The target is a DUF1318 domain-containing protein from Sphingomonadales: MLRTTLIAALIAVTAPALAQTADPVIEAARNAGKVGEQADGYLGLVSGGDADLKARVDQINIKRKAVYTDLAAKRGVTINEVAAATACQLFRDRVGPGQAYRGENGQWTQRQGSAPVVMPSFCGG

The starting design is a 65-residue minibinder: NFTQYEIDNFSPAVKKMARKAAKIEMEKVKKEEPGLSKKELREIRKQLETLFRIQLLQFFRAVQS

Co-folded model of the target and the binder:
Amino acid sequence: MLRTTLIAALIAVTAPALAQTADPVIEAARNAGKVGEQADGYLGLVSGGDADLKARVDQINIKRKAVYTDLAAKRGVTINEVAAATACQLFRDRVGPGQAYRGENGQWTQRQGSAPVVMPSFCGG
Amino acid sequence: NFTQYEIDNFSPAVKKMARKAAKIEMEKVKKEEPGLSKKELREIRKQLETLFRIQLLQFFRAVQS
């Protein structure tokens, strides 16, 4: 069906121009339970007091917001919808054993071993 | 790059957003191609949902790094 192939090609969306290399300081902080994924789609500090870590988290969140804004505009959905859906995927993909996450109730939780992450209610399933 | 498993193994929230985006684009398709059959429209919608899931995988990988 040439028509369906042409329509798919016309709607093709380019990947974000820059794939980010993982920051080793952030990865160590994830493993130490100092930063974690949040239900709003942004990385968070579990506790304050580390200005360098905060600056690194802030830079990641600026870049995340730019990606969410761009996708929201391209698809006619809200930034918050994109960020929330991304949080659902990040909770599945970026919260490893022993790592922290902040659920929709605003509470930090440390993932215990292979126990499933407690998903926000808006993630479904 | 992406396997069929990766394209299909999204959280329900991501699938819902992909369906919403496909519905919005389908209104444009119906305006631009008014002669499409019901079967053709259904197939185009399925392809749009798949394309939007692929797009989301690309954005998620950029966010995850």

Binder helix 2 lies along target residues R75 to C88 and reaches C123 and G124. Helix 3 covers the target's V67, L71 and L90, with the charged R64, R75, D93 and R94 alongside, and also meets its N-terminal segment. All structures and binding outcomes here are computed, not measured.

## Trial 1: L36E/Q55Y

With L36E/Q55Y, predicted binding holds, and the starting design remains the baseline, the best design so far. Binder loop residue 36 trades packing against target R3 for a salt bridge. In helix 3, Y55 keeps target L71 but loses V13 and the hydrogen bond to R75. The changes may offset each other.

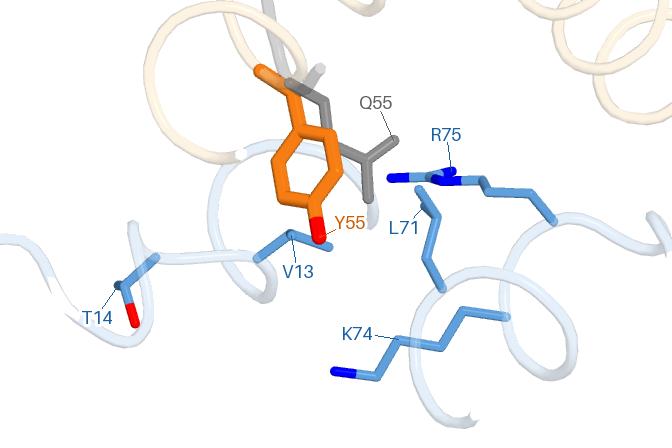
Q55Y, with the old side chain gray, the new one orange, and target residues including V13, L71 and R75 blue. Each close-up shows one of several predicted models, with close polar atoms joined by dashes; only those that persist from model to model count as bonds in the text.

## Trial 2: P12M

The modelled interface after P12M is about as stable as before, so proline stays. This early helix 2 position still touches target G124, while a backbone hydrogen bond replaces its packing against C123. The longer side chain finds no new partner.

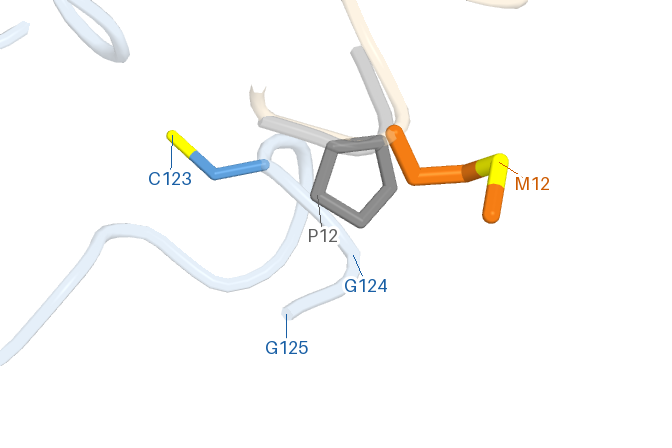
P12M beside target C123, G124 and G125.

## Trial 3: P12I/A21E

With P12I/A21E, the binder is predicted to bind far less tightly, and both swaps are dropped. In baseline helix 2, P12 rests on target C123 and G124, and A21 on target R75. The variant cannot be placed reliably on the target, so contacts cannot show which swap is responsible.

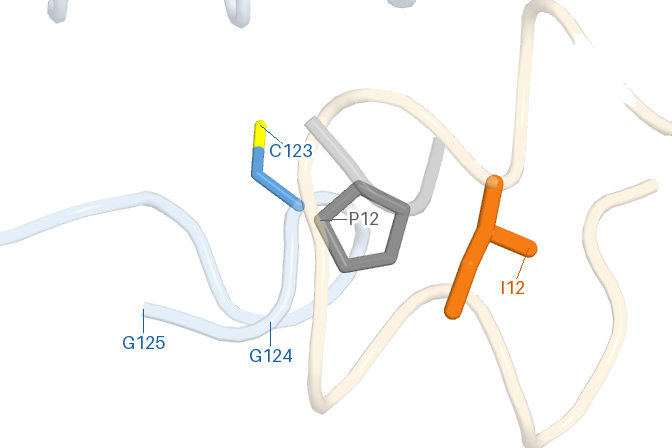
P12I near target C123, G124 and G125.

## Trial 4: S65Q

S65Q is predicted to be neutral for binding and is not kept. The binder's terminal serine only grazes the target, whereas glutamine hydrogen-bonds to target Q20, touches target I60 and bonds to R94 through its backbone. Contacts at a flexible chain end may be worth little.

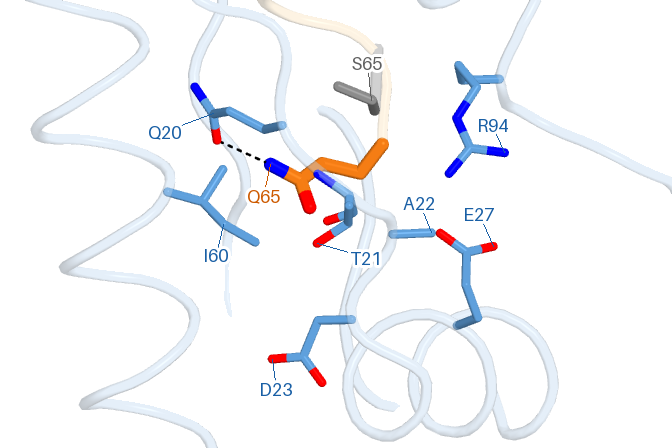
S65Q with target residues including Q20, I60 and R94.

## Trial 5: Q64W

For Q64W, computed binding holds and the baseline stands. At the end of helix 3, tryptophan keeps the backbone bond to target R94, loses L90, and packs against D93 instead of hydrogen-bonding to it. The exchange seems roughly even.

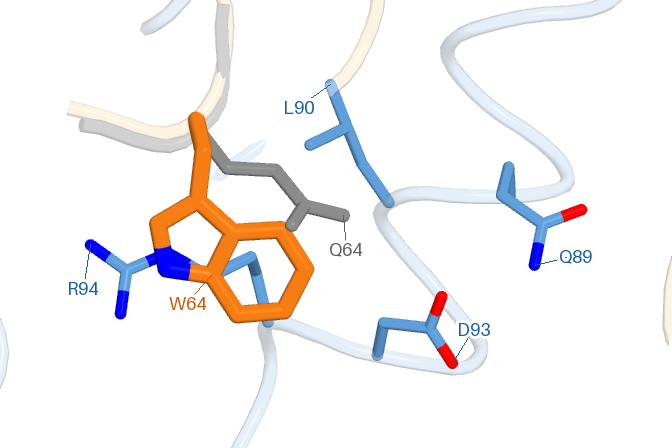
Q64W among target Q89, L90, D93 and R94.

## Trial 6: E33Q

The interface after E33Q is expected to be about as stable as before, and glutamate stays. This binder loop residue gives up its salt bridge to target R3 and merely brushes L2. The bridge probably contributes little, as is common where water competes for charges.

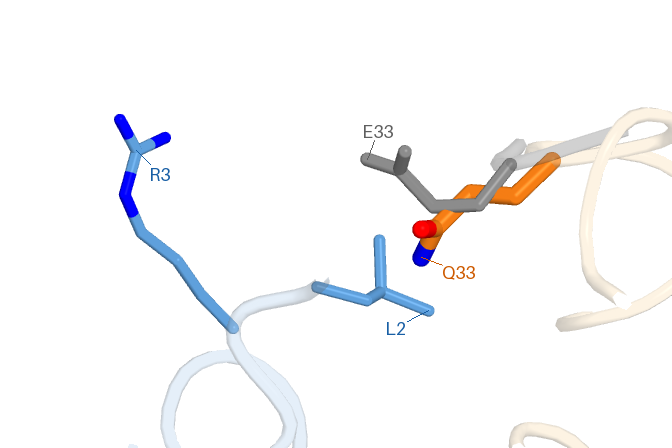
E33Q beside target L2 and R3.

## Trial 7: V14H

With V14H, the binder is predicted to bind more tightly and becomes the baseline. Valine in helix 2 touches only target A85, while the larger, polar histidine also reaches Q89. Nearby, binder S11 gains a backbone hydrogen bond to target Q89 and contact with R92, so the benefit may be partly indirect.

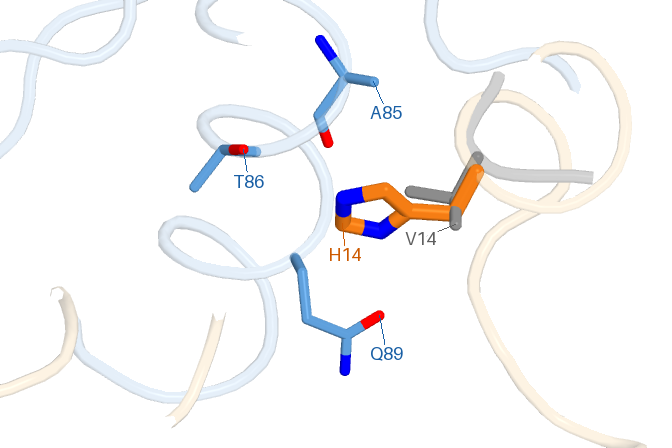
V14H with target A85, T86 and Q89.

## Trial 8: I24A

Applied to this binder, I24A is predicted to be detrimental and is dropped. Isoleucine in helix 2 covers target G76, where alanine makes no lasting contact. Binder K20 also loses target V77 and its salt bridge to E81, and binder A21 leaves target R75. The bulkier residue may help seat this stretch of helix.

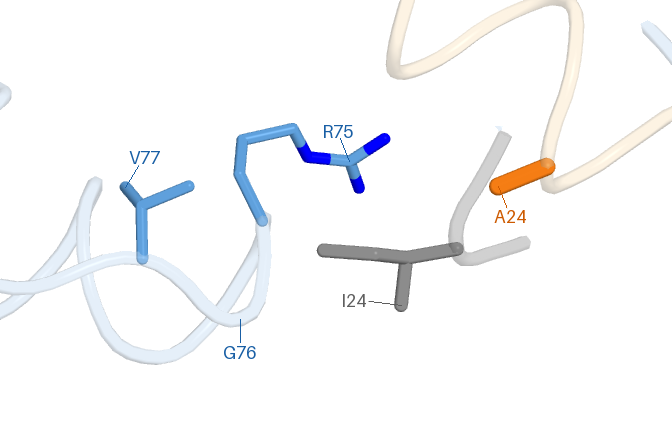
I24A opposite target R75, G76 and V77.

## Trial 9: L56V/F60D

For L56V/F60D, predicted binding worsens sharply, and neither swap is kept. In baseline helix 3, L56 meets target L71, and F60 meets target Q89, L90 and D93. The variant has no dependable bound model. A carboxylate near D93 could be repelled, but shortening residue 56 may also matter.

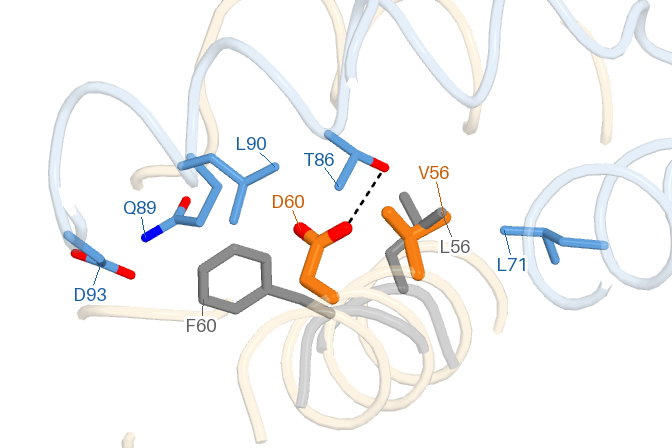
L56V/F60D with target L71, T86, Q89, L90 and D93.

## Trial 10: F10L/K16R

The modelled interface after F10L/K16R is more stable, and both swaps join the baseline. Binder loop residue 10 largely withdraws from target Q89. In helix 2, where lysine had no steady partner, R16 hydrogen-bonds to the backbone of target F122 and G124. Arginine suits backbone carbonyls, though neither swap is tested alone.

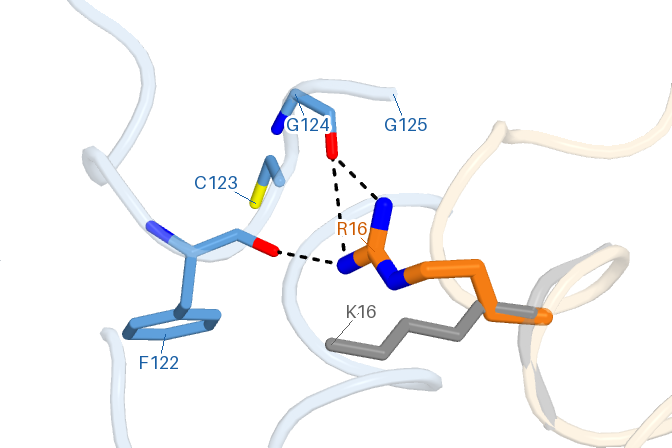
K16R beside target F122 through G125.

## Trial 11: M17L

With M17L, the binder is predicted to bind far more tightly, and the swap is carried forward. This helix 2 residue keeps target V82 and shifts from E81 toward V77. Branched, less flexible leucine plausibly fits the two valines better. Helix 3 contacts also shift, moving from target A8 and I11 to R3, I7 and L10.

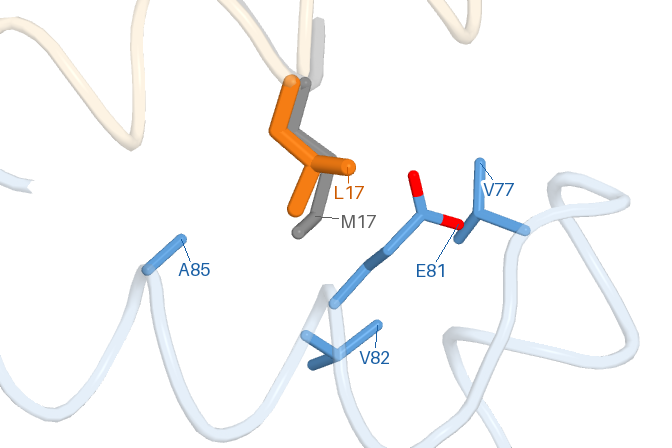
M17L among target V77, E81, V82 and A85.

## Trial 12: L17M/V63I

L17M/V63I is predicted to be strongly detrimental, so the baseline stands. Methionine returns from target V77 to E81, and the N-terminal target contacts gained with leucine disappear. In helix 3, I63 adds target T86 and L90 to R64, V67 and Y68. Given trial 11, losing leucine is the likely cause, while the effect of V63I alone is unknown.

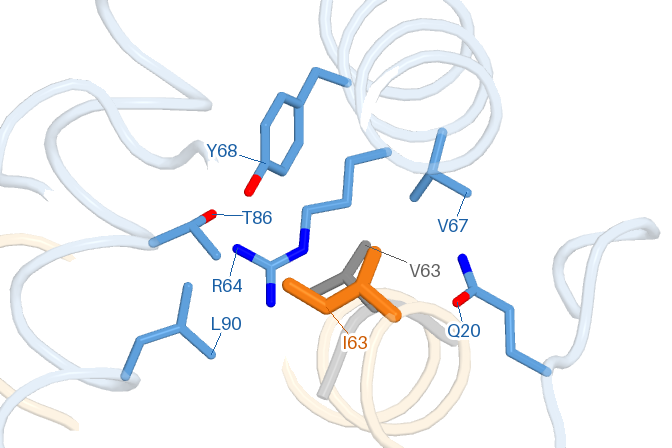
V63I with target residues including R64, V67, Y68, T86 and L90.

## Trial 13: H14V/F59V

For H14V/F59V, predicted binding improves, and the pair enters the baseline. The restored V14 touches target A85 and Q89, as histidine did. In helix 3, V59 keeps target V67 and L71 and exchanges D70 for Y68. Binder S11 and A13 gain hydrogen bonds to the target's C123 backbone. A smaller residue 59 may let the binder settle closer, but the swaps are not separated here.

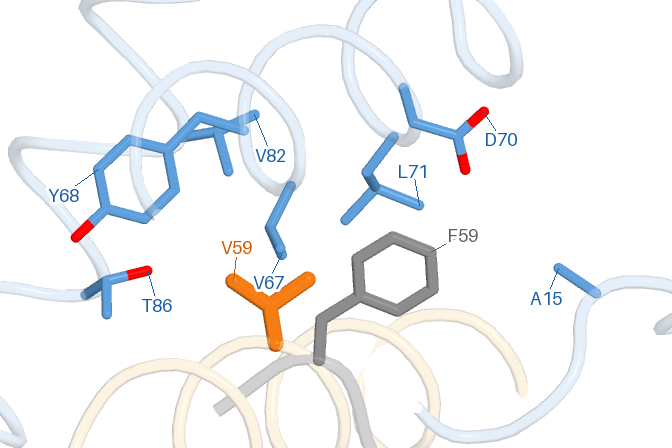
F59V with target residues including V67, Y68, D70 and L71.

## Trial 14: F60I

The computed interface after F60I is about as stable as before, and phenylalanine stays. Isoleucine keeps target Q89 but trades L90 and D93 for T86. This helix 3 position apparently accepts a hydrophobic side chain without a ring.

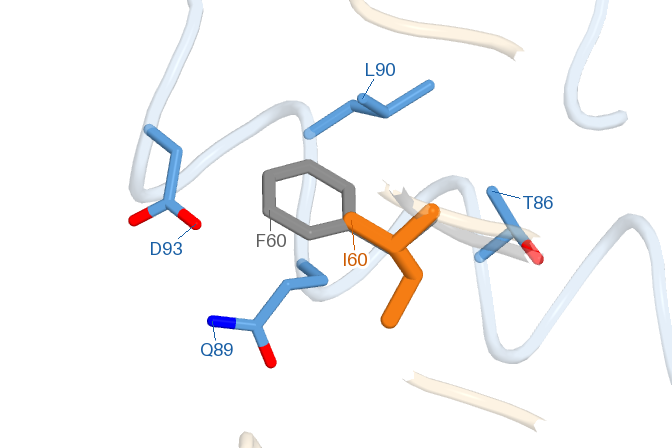
F60I facing target T86, Q89, L90 and D93.

## Trial 15: F52P/Q55F

With F52P/Q55F, the binder is expected to bind far less tightly, and the pair is dropped. Binder residue 52 loses its packing against target R75. Binder F55 touches target L10, L71 and R75 but cannot make glutamine's hydrogen bond to R75. Proline may also distort helix 3, so either swap could contribute.

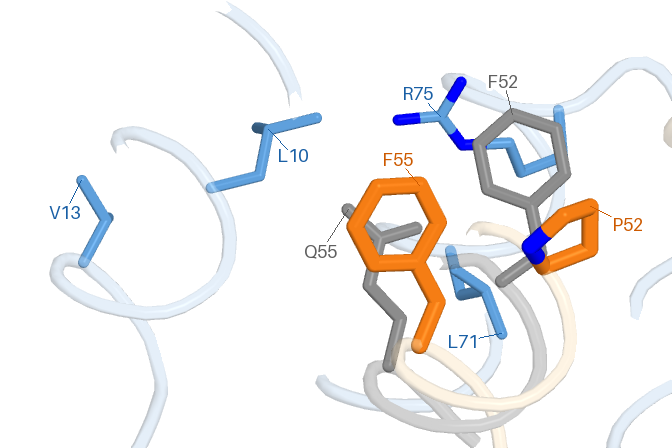
F52P/Q55F with target L10, V13, L71 and R75.

## Trial 16: R16T/E40D

Applied to this binder, R16T/E40D is predicted to be neutral and is not kept. Binder T16 loses the hydrogen bonds to target F122 and G124, and the shorter D40 in helix 3 loses the salt bridge to target R3. Both interactions seem dispensable, which cautions against crediting arginine for trial 10.

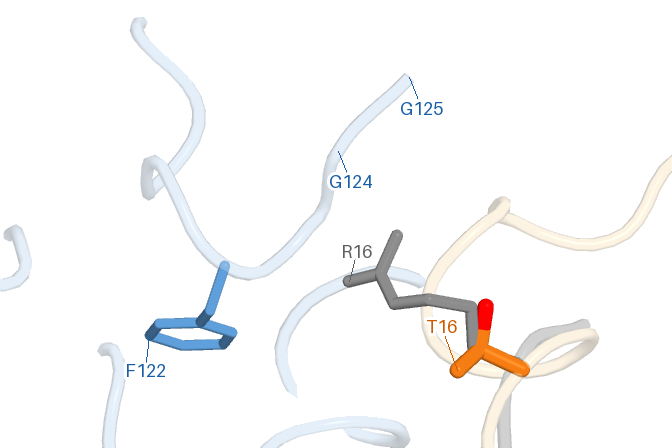
R16T near target F122, G124 and G125.

## Trial 17: S65Q

For S65Q on this baseline, predicted binding again holds, so serine stays. Glutamine still touches target Q20 but loses serine's hydrogen bond to it and the backbone bond to target R30. Polar contacts at the binder's tip again seem to matter little.

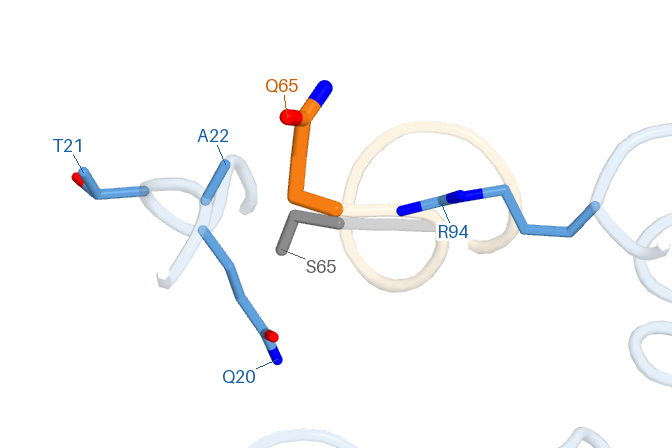
S65Q beside target Q20, T21, A22 and R94.

## The resulting design

The best design carries F10L/K16R/M17L/F59V and ranks far above the start in predicted binding, with a confidently modelled interface: NFTQYEIDNLSPAVKRLARKAAKIEMEKVKKEEPGLSKKELREIRKQLETLFRIQLLQVFRAVQS

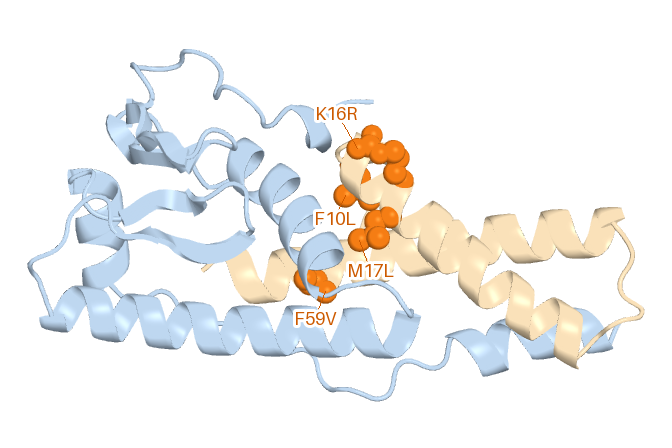
The final complex, with the target pale blue, the binder pale orange and side chains that differ from the start as orange spheres.

The predictions favor a binder that fits hydrophobic side chains from two helices against the target. The clearest preference is leucine over methionine at binder position 17, against target V77 and V82. Position 24 does better with isoleucine than alanine. At position 14, histidine helps in one background, yet valine serves in the best design, where it too reaches target Q89.

On helix 3, the favored arrangement puts compact V59 and V63 against target V67 and Y68, L56 against target L71, and phenylalanine or isoleucine at 60 against target Q89. Binder F52 and Q55 supply packing and a hydrogen bond to target R75. Salt bridges to target R3 and extra polar contacts at the binder's C-terminus make little predicted difference. The combinations to avoid are P12I/A21E, L56V/F60D, L17M/V63I and F52P/Q55F. By inference, the predictions disfavor a charge at a hydrophobic packing position and proline within helix 3.